A binder at this site on the DIX domain of mouse Axin-1 faces a mixed surface: hydrophobic side chains lie between arginines on the strands, while acidic and polar groups line a neighboring helix and loops. Covering the hydrophobic parts releases water, but burying a charge or polar group without a partner carries a cost.

Target sequence: CDSIVVAYYFCGEPIPYRTLVRGRAVTLGQFKELLTKKGSYRYYFKKVSDEFDCGVVFEEVREDEAVLPVFEEKIIGKVEKVD

Starting antibody Fv: VH: EVQLVESGGGLVQPGGSLRLSCAASGFTFKYRAMNWVRQAPGKGLEWVGEILNDGGVPTTHYAESVKGRFTISRDDSKNSLYLQMNSLKTEDTAVYYCARLLLAGPGDPKSPNNEDPWGQGTTVTVSS VL: DIVMTQTPLSLSVTPGQPASISCKSSQSLLFDNEFTLLNWVLQKPGQSPQRLIYEASIRASGVPDRFSGSGSGTDFTLKISRVEAEDVGVYYCMQLFSLPTFGQGTKLEIK

A model of the two together, with the target as the first chain:
Amino acid sequence: CDSIVVAYYFCGEPIPYRTLVRGRAVTLGQFKELLTKKGSYRYYFKKVSDEFDCGVVFEEVREDEAVLPVFEEKIIGKVEKVD
Amino acid sequence: EVQLVESGGGLVQPGGSLRLSCAASGFTFKYRAMNWVRQAPGKGLEWVGEILNDGGVPTTHYAESVKGRFTISRDDSKNSLYLQMNSLKTEDTAVYYCARLLLAGPGDPKSPNNEDPWGQGTTVTVSS
Amino acid sequence: DIVMTQTPLSLSVTPGQPASISCKSSQSLLFDNEFTLLNWVLQKPGQSPQRLIYEASIRASGVPDRFSGSGSGTDFTLKISRVEAEDVGVYYCMQLFSLPTFGQGTKLEIK
């Protein structure tokens, strides 16, 4: 079965939203469909990184056709409002 | 409002071909997995296949009963889903429905994207 | 493929009485210890199928609260607390854990 958990924090809210998307990979465009509120947002996704001792960063993704980073078999996002 | 409308059904001889269409509206079509489900006369529902966006690369899967004979495709510019049926058999006689078949509720509980209707169906009859 | 088995296949109920339909899957439908990927679908006479319950227990929008779903793992139940005439039709369970498969259907009639 090919489904992936998507969790995201919306504009600083402490409890993430969680759902499932069918497939092995999710693009930013697919992720944006999960959001109900219209507006200008920046999108960051948790990812393993080899640049720091902790090994984890949040990477900004801007292109709708970009495949989102996966962390521990899930997509873990932060959505921030642009002022 | 999410709407799905199937068309293209008809009468065809065994061994023939037919192409079904499903017109979609009320959601962002290109980002959604789409499914075909059929129902033979007097019988239950049977999943036929799916097409999904799978990270920007369309991926299809089929029920074993139709694999190799049926092909699902989509035209995102026309918000349309297609089912190409080749080498038709009498057992392919059915009403064919398109549907999204959402896996889970929306992540945001305030989201209106919880509708999951089926189309009205289009009838395919395979008979000599 | 995951096999879905429904019982009973036919059910005749006096209006106002409860009804219960069982669905069993050949393997667990629990995804990531969180999502139970089991839906209930109703096809009323002459109509297209419509979703009643998703994630085993959550009513779809517009579905009366006399419908309830329960179960986990491989054993699932749809209950109607008081059957009404508009509830007639065929009820299907469907799994979405893998490539979708349906139970055989349970025809509900009013006697």
């Amino acid at each position: 079965c090919d489904s992936i958990v998507v969790a995201y924090y919306f504009c600083g809210e402490p409890i993430p939203y969680r759902t499932l998307v069918r497939g092995r990979a999710v693009t930013l465009g697919q992720f944006k469909e999960l959001l109900t509120k219209k507006g200008s947002y920046r999108y960051y996704f948790k990812k393993v990184s080899d640049e720091f001792d902790c090994g984890v960063v949040f990477e900004e993704v801007r292109e709708d056709e970009a495949v989102l980073p996966v962390f521990e078999e899930k997509i873990i996002g932060k959505v921030e409002k642009v002022d | 409002e999410v709407q799905l409308v199937e068309s293209g059904g008809g009468l065809v001889q065994p061994g023939g071909s037919l192409r079904l269409s499903c017109a979609a509206s009320g959601f962002t079509f290109k980002y959604r997995a789409m499914n075909w489900v059929r129902q033979a006369p007097g019988k239950g529902l049977e999943w036929v296949g799916e097409i999904l966006n799978d990270g920007g690369v369309p991926t299809t899967h089929y029920a074993e009963s139709v694999k190799g004979r049926f092909t699902i495709s989509r035209d995102d510019s026309k918000n349309s889903l297609y089912l190409q049926m080749n080498s038709l058999k009498t057992e392919d006689t059915a009403v064919y429905y398109c549907a999204r078949l959402l896996l889970a509720g929306p992540g945001d509980p305030k989201s209106p994207n919880n509708e999951d209707p089926w189309g009205q169906g289009t009838t395919v009859t395979v008979s000599s | 493929d995951i096999v879905m088995t429904q019982t009973p296949l036919s059910l005749s109920v006096t209006p106002g009485q409860p009804a219960s339909i069982s669905c069993k899957s050949s393997q667990s439908l629990l995804f990531d210890n969180e999502f139970t990927l089991l839906n209930w679908v109703l096809q009323k006479p002459g109509q297209s199928p419509q979703r009643l319950i998703y994630e085993a227990s959550i009513r779809a929008s517009g579905v009366p609260d006399r419908f309830s779903g329960s179960g986990s793992g491989t054993d699932f139940t749809l209950k109607i607390s008081r059957v009404e005439a508009e509830d007639v039709g065929v009820y299907y369970c469907m799994q979405l854990f893998s490539l979708p498969t349906f139970g055989q259907g349970t025809k509900l009639e009013i006697k």

Binder residues carry H: for the heavy chain or L: for the light chain and are numbered sequentially along each; residues without a prefix belong to the target. All structures and changes in binding here come from computation, not measurement. Each variant builds on the running best, initially the starting design.

## Variant 1: H:E50Y/H:L103F/L:E34K

H:Glu50 and L:Glu34 form salt bridges with Arg22 and Arg18, respectively, and H:Leu103 rests against Leu20 and Arg22. In simulations, this variant is predicted to bind less favorably than the running best and is dropped. Both bridges give way to simple packing, while H:Phe103 adds Val21 to its contacts. Lost charge pairing may contribute, but no substitution is isolated.

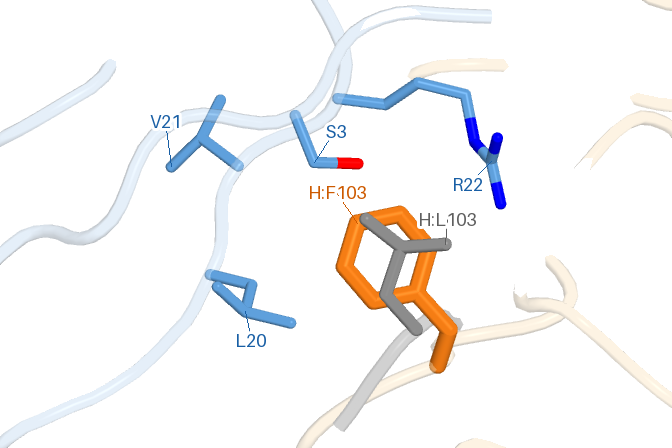
H:L103F, with the old side chain in gray, the new in orange, and target residues Ser3, Leu20, Val21 and Arg22 in blue. Here and below, any dashes link polar atoms that lie close in one sampled model; the text follows the consensus of the predictions, so the two can differ.

## Variant 2: L:E34I

Here only L:Glu34, the partner of Arg18, changes. The interface is predicted to bind about as well, so the starting design stays. Isoleucine still lies against Arg18, suggesting that the salt bridge adds little net benefit, as is common when water competes for both charges.

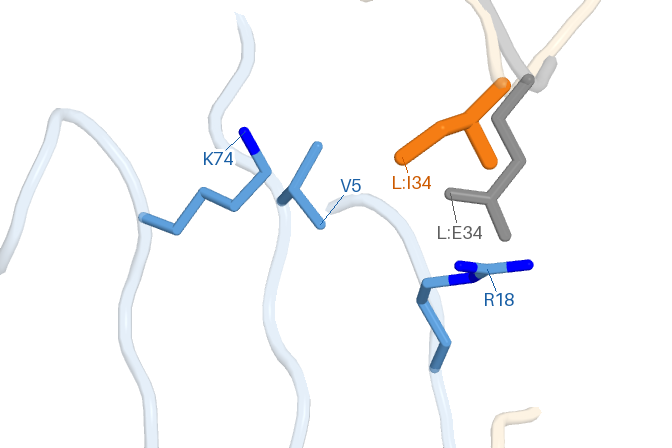
L:E34I beside target Val5, Arg18 and Lys74.

## Variant 3: H:R32F

H:Arg32, in CDR-H1, only grazes Glu33 on the helix. The predicted verdict is beneficial, and this variant becomes the running best. Phenylalanine packs against Glu33, and hydrogen bonds appear from H:Asn113 to Glu33 and from H:Tyr31 to Glu65. A ring covering the glutamate's carbons plausibly offers more than an opposite charge that never pairs with it.

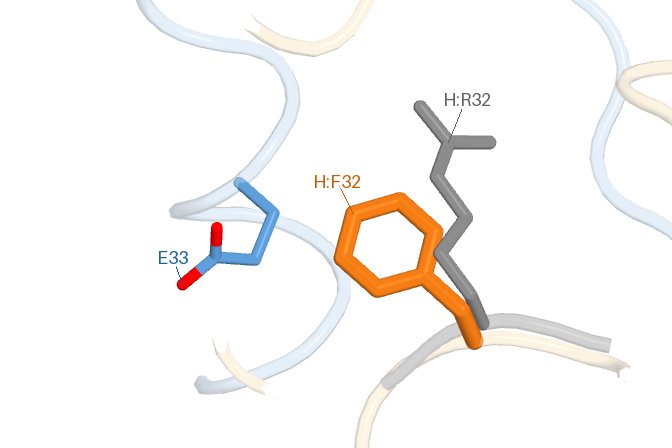
H:R32F beside target Glu33.

## Variant 4: L:E34R

This substitution reverses the CDR-L1 charge that pairs with Arg18. Introduced into this binder, it has little predicted effect and is not kept. The two arginines lie together despite their like charges, further evidence that charge matters little here.

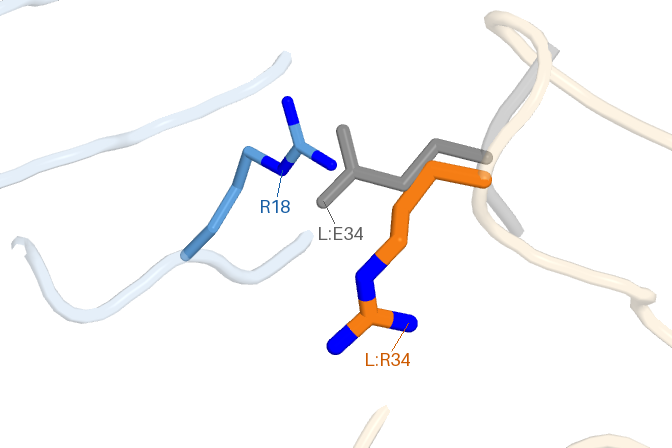
L:E34R beside target Arg18.

## Variant 5: H:G105N

H:Gly105, in CDR-H3, hydrogen bonds through its backbone to Thr19. From simulations, the variant is expected to bind about as favorably as the running best, which stays. Asparagine loses that bond, but H:Pro106 now meets Thr19 and salt bridges form elsewhere, possibly compensating.

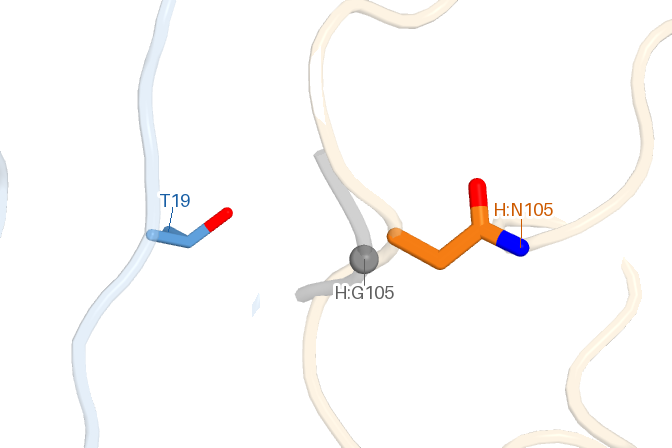
H:G105N beside target Thr19.

## Variant 6: H:F32W/H:G105P

H:Phe32 covers Glu33, and the H:Gly105 backbone bonds to Thr19. The modelled interface binds much as before, so neither substitution is kept. Tryptophan reaches Gln30 and Leu34 and hydrogen bonds to Glu33, while proline preserves the Thr19 bond. Lost hydrogen bonds to Glu65 and Arg24 may offset the wider helix coverage.

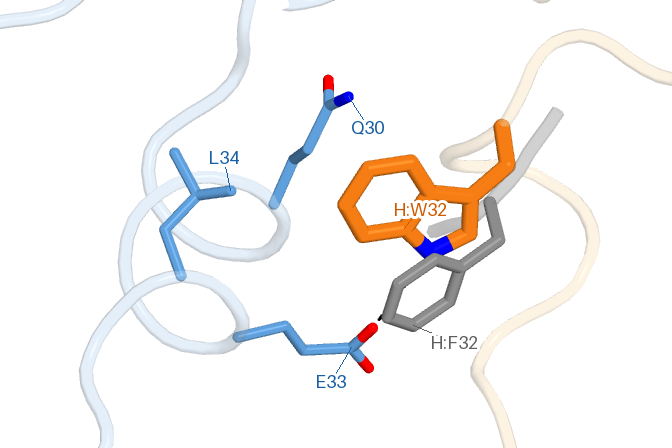
H:F32W with target Gln30, Glu33 and Leu34.

## Variant 7: H:A104Y

H:Ala104 makes only glancing contact with Thr19 and Leu20. The computed verdict is probably detrimental, and alanine stays. Tyrosine reaches Leu34, but the H:Gly105 bond to Thr19 and the H:Asn113 bond to the Glu33 side chain disappear. The large ring may push CDR-H3 out of position.

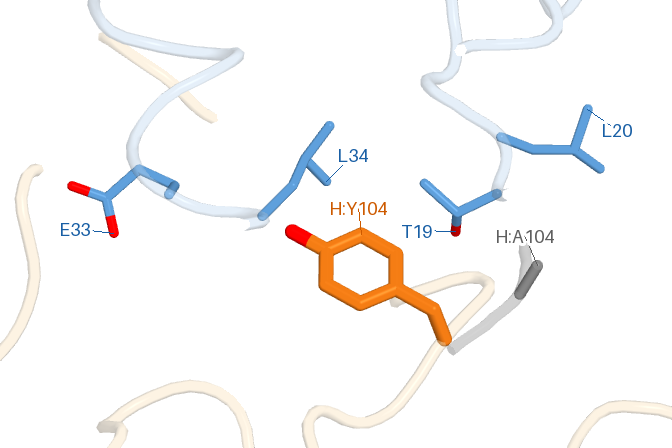
H:A104Y with target Thr19, Leu20, Glu33 and Leu34.

## Variant 8: H:T28R/H:E50W/H:P106S

In the running best, H:Thr28 hydrogen bonds to Glu33, H:Glu50 pairs with Arg22, and H:Pro106 touches Leu34. Together, the substitutions leave predicted binding about level and are set aside. Arginine forms a salt bridge with Glu33, tryptophan lies against Arg22, and serine still meets Leu34. One bridge gained may balance one lost.

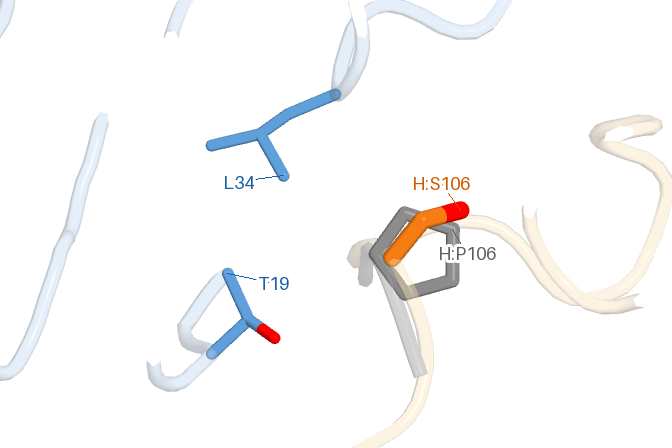
H:P106S with target Thr19 and Leu34.

## Variant 9: H:G107T

H:Gly107 skims Tyr17, Arg18 and Thr19. In simulations, the variant roughly matches the running best in predicted binding and does not replace it. Threonine packs against Tyr17, but H:Phe32 loses its packing with Glu33, so the effects may cancel.

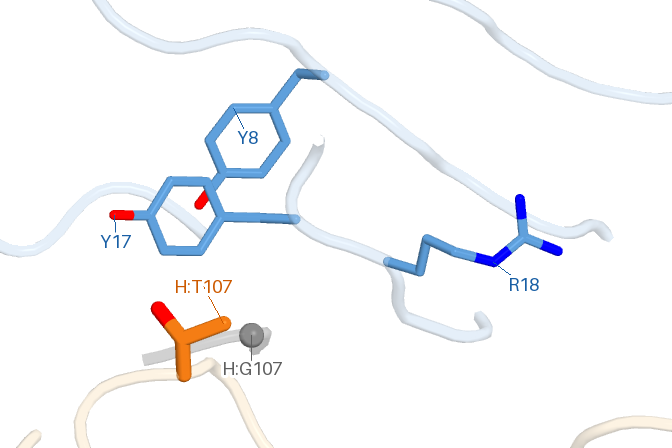
H:G107T with target Tyr8, Tyr17 and Arg18.

## Variant 10: H:P106F/H:D108R/L:D32K

H:Pro106 contacts Leu34, H:Asp108 hydrogen bonds to Thr36, and L:Asp32 touches Val5 while pairing with Lys74. The interface is predicted to bind about the same, and nothing carries forward. Phenylalanine spans Thr19 and Leu34, arginine largely lets go of Thr36, and lysine pairs with Glu73. With Glu73 next to Lys74, this target loop appears to accommodate either charge.

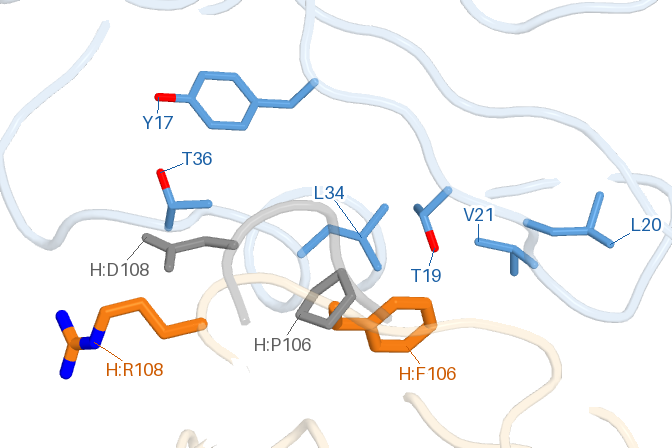
H:P106F/H:D108R with target Tyr17, Thr19, Leu20, Val21, Leu34 and Thr36.

## Variant 11: L:D32Y

L:Asp32, beside Val5 and paired with Lys74, now becomes aromatic. The substitution has little effect on computed binding and is not retained. Tyrosine lies against both residues and hydrogen bonds to Glu73, apparently a fair exchange for the salt bridge.

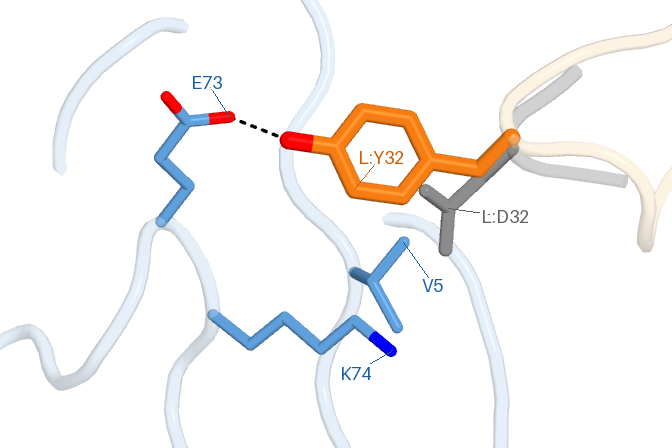
L:D32Y with target Val5, Glu73 and Lys74.

## Variant 12: L:L37F

L:Leu37, in CDR-L1, sits against Leu20 on the strand. Introduced here, phenylalanine is predicted to impair binding severely and is rejected. It still contacts Leu20, but H:Leu103 loses Arg22, and the hydrogen bonds from H:Gly105 to Thr19 and H:Thr28 to Glu33 vanish. The rigid ring is probably too bulky, disturbing how the heavy chain sits.

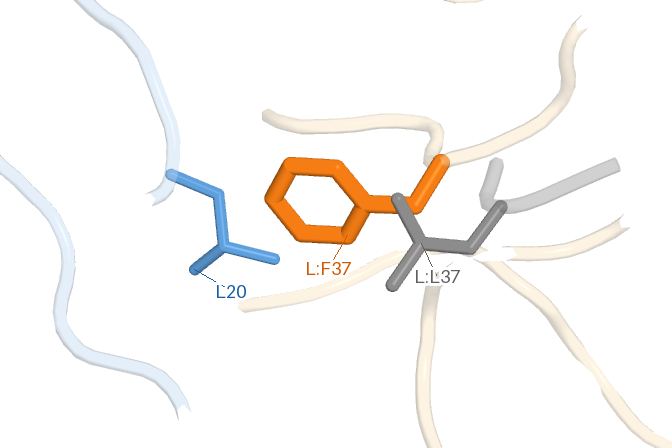
L:L37F beside target Leu20.

## Variant 13: L:F35L/L:L99A

L:Phe35 covers Val5, Arg18, Thr19 and Leu20, while L:Leu99 brushes Arg22. In simulations, the variant is predicted to bind about as favorably as the running best, which stands. Both smaller side chains make only marginal contact. The contacts do not readily explain why losing so much packing is tolerated.

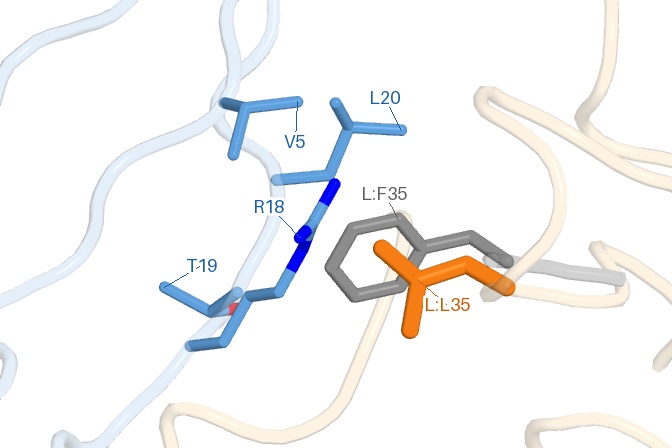
L:F35L with target Val5, Arg18, Thr19 and Leu20.

## Variant 14: H:E50W/H:P112S/H:N113H

H:Glu50 pairs with Arg22, H:Pro112 grazes Thr36, and H:Asn113 bonds to both the backbone and side chain of Glu33. The modelled interface binds worse, and the variant is dropped. Tryptophan contacts Asp2 and Arg22, serine has no lasting partner, and histidine keeps the Glu33 bonds. H:Phe32 and H:Asn53 lose their helix packing, which may contribute, though no single substitution can be blamed.

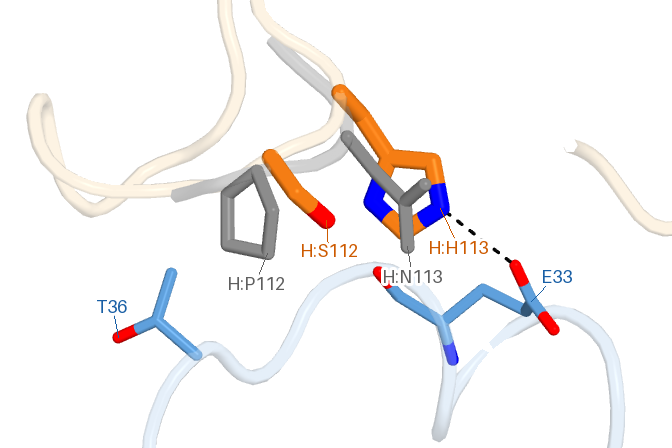
H:P112S/H:N113H with target Glu33 and Thr36.

## Variant 15: H:D116S/L:L37V

H:Asp116, in CDR-H3, has no persistent target contact, and L:Leu37 touches Leu20. The predicted verdict is slightly beneficial, and both substitutions enter the running best. Serine also lacks a target partner, valine only brushes Leu20, and L:Phe31 regains Val5. Relief of crowding at L:37 would fit the phenylalanine result, but H:D116S could contribute too.

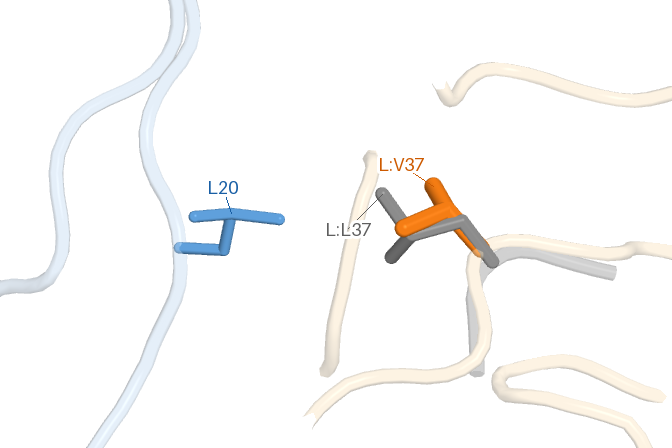
L:L37V beside target Leu20.

## Variant 16: H:D54S

H:Asp54, in CDR-H2, hydrogen bonds to the backbone of Arg24 and Ala25. Introducing serine leaves predicted binding essentially unchanged, so aspartate stays. Those bonds disappear and the binder shifts, bringing H:Ala33 against Arg22 and H:Leu52 against Asp2. The new placement may make up for the loss.

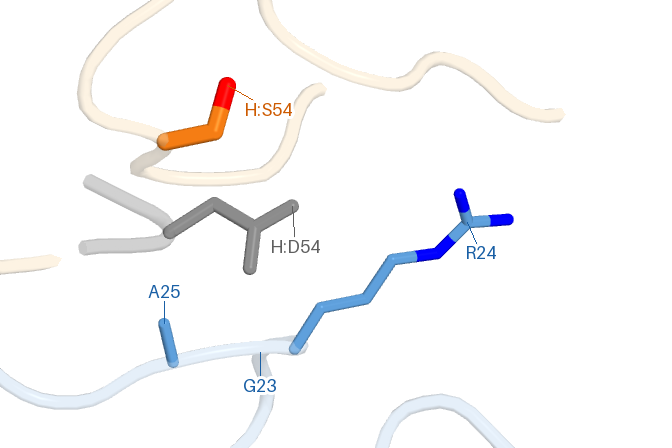
H:D54S with target Gly23, Arg24 and Ala25.

## Variant 17: H:D108S/H:N113L

H:Asp108 touches Tyr17 and bonds to Thr36, while H:Asn113 bonds to Glu33. From simulations, the variant is expected to bind less favorably than the running best and is discarded. Serine preserves the Thr36 bond, whereas leucine trades the Glu33 bonds for packing against Leu34. That trade is the likelier cause, since H:Asp108 is replaced without net cost in variant 10.

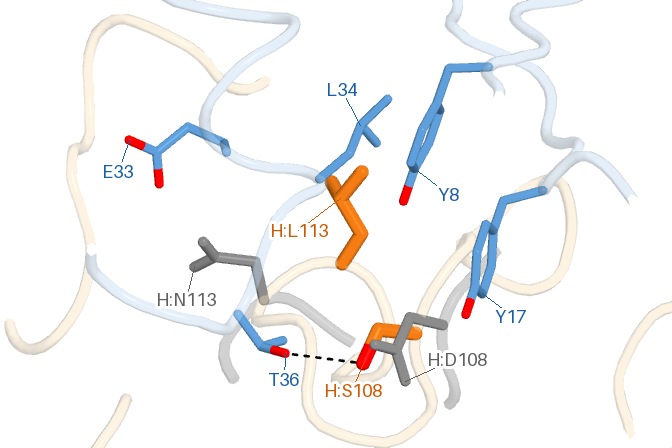
H:D108S/H:N113L with target Tyr8, Tyr17, Glu33, Leu34 and Thr36.

## Variant 18: H:E50Y/H:D54L/L:F31M

H:Glu50 pairs with Arg22, H:Asp54 bonds to the Arg24 and Ala25 backbone, and L:Phe31 covers Ser3, Val5 and Leu20. The interface is predicted to bind about equally well, leaving the running best in place. Tyrosine lies on Arg22 and bonds to Asp2, leucine grazes Glu65, and methionine retains only Leu20. Aromatic rings often pack well against arginine, which may help offset the losses.

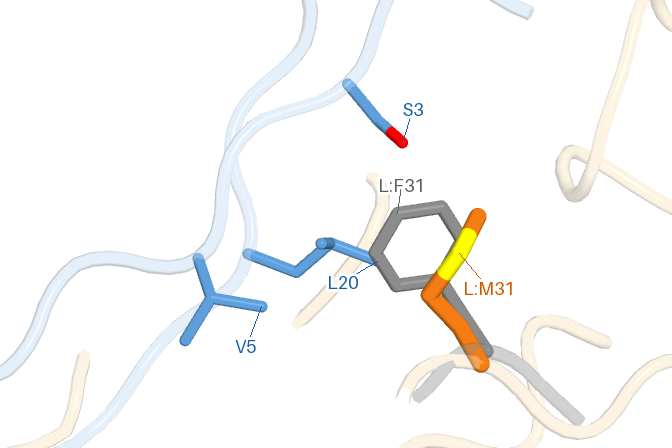
L:F31M with target Ser3, Val5 and Leu20.

## Variant 19: H:F29V/H:P106V/L:F97L

H:Phe29 has no stable target contact, H:Pro106 meets Leu34, and L:Phe97 skims Ser3 and Arg22. The computed verdict is beneficial, and all three substitutions are kept. H:Val106 still meets Leu34, while H:Val29 and L:Leu97 have no lasting target partner. Elsewhere, H:Ala33 packs against Arg22 and H:Asp54 forms a salt bridge with Arg24. Both contacts also appear in neutral variants, so they do not explain the gain alone; the loops may simply settle better.

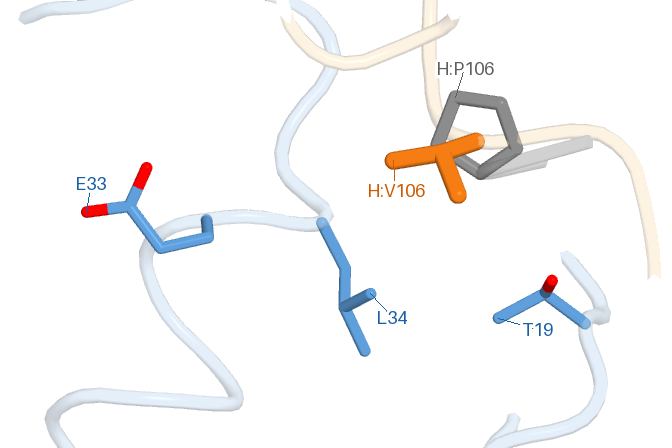
H:P106V with target Thr19, Glu33 and Leu34.

## What the predictions favor

The best design combines H:F29V/H:R32F/H:P106V/H:D116S/L:L37V/L:F97L. Its interface is modelled with confidence, and it is predicted to bind far better than the start.

Final sequence: VH: EVQLVESGGGLVQPGGSLRLSCAASGFTVKYFAMNWVRQAPGKGLEWVGEILNDGGVPTTHYAESVKGRFTISRDDSKNSLYLQMNSLKTEDTAVYYCARLLLAGVGDPKSPNNESPWGQGTTVTVSS VL: DIVMTQTPLSLSVTPGQPASISCKSSQSLLFDNEFTVLNWVLQKPGQSPQRLIYEASIRASGVPDRFSGSGSGTDFTLKISRVEAEDVGVYYCMQLLSLPTFGQGTKLEIK

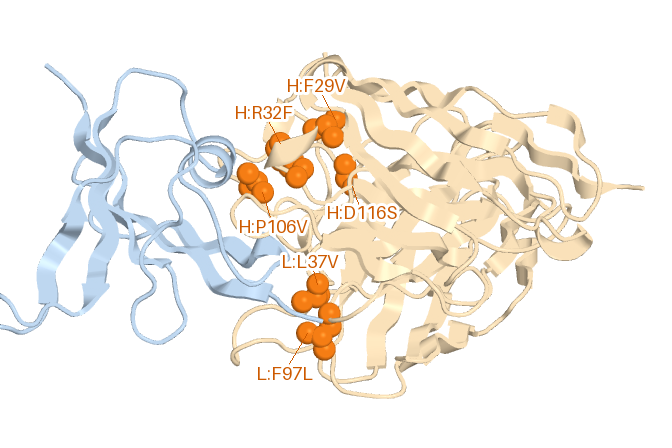
The final complex, with the target in pale blue, the binder in pale orange, and side chains that differ from the start as orange spheres.

At the helix, the predictions favor an aromatic residue at H:32 against Glu33, the only gain traced to a single substitution. They also appear to favor asparagine at H:113, although its replacements are never tested alone. H:Tyr31 adds helix packing, and H:106 meets Leu34 with several kinds of side chain, valine in the best design.

On the strand, H:Leu103, H:Ala104, L:Phe31 and L:Phe35 surround Leu20 with hydrophobic groups, and the two phenylalanines can give way to nonaromatic hydrophobic residues in combined variants. Arg22 meets H:Ala33, H:Leu52, H:Leu103 and H:Glu50. Glutamate is the safer choice at H:50, since variants with a ring there are at best neutral. The salt bridges from L:32 and L:34 appear dispensable.

Near Leu20, the predictions favor modest aliphatic side chains: valine or leucine at L:37 and alanine at H:104. They argue strongly against phenylalanine at L:37 and more tentatively against tyrosine at H:104, where added bulk comes with the loss of neighboring hydrogen bonds.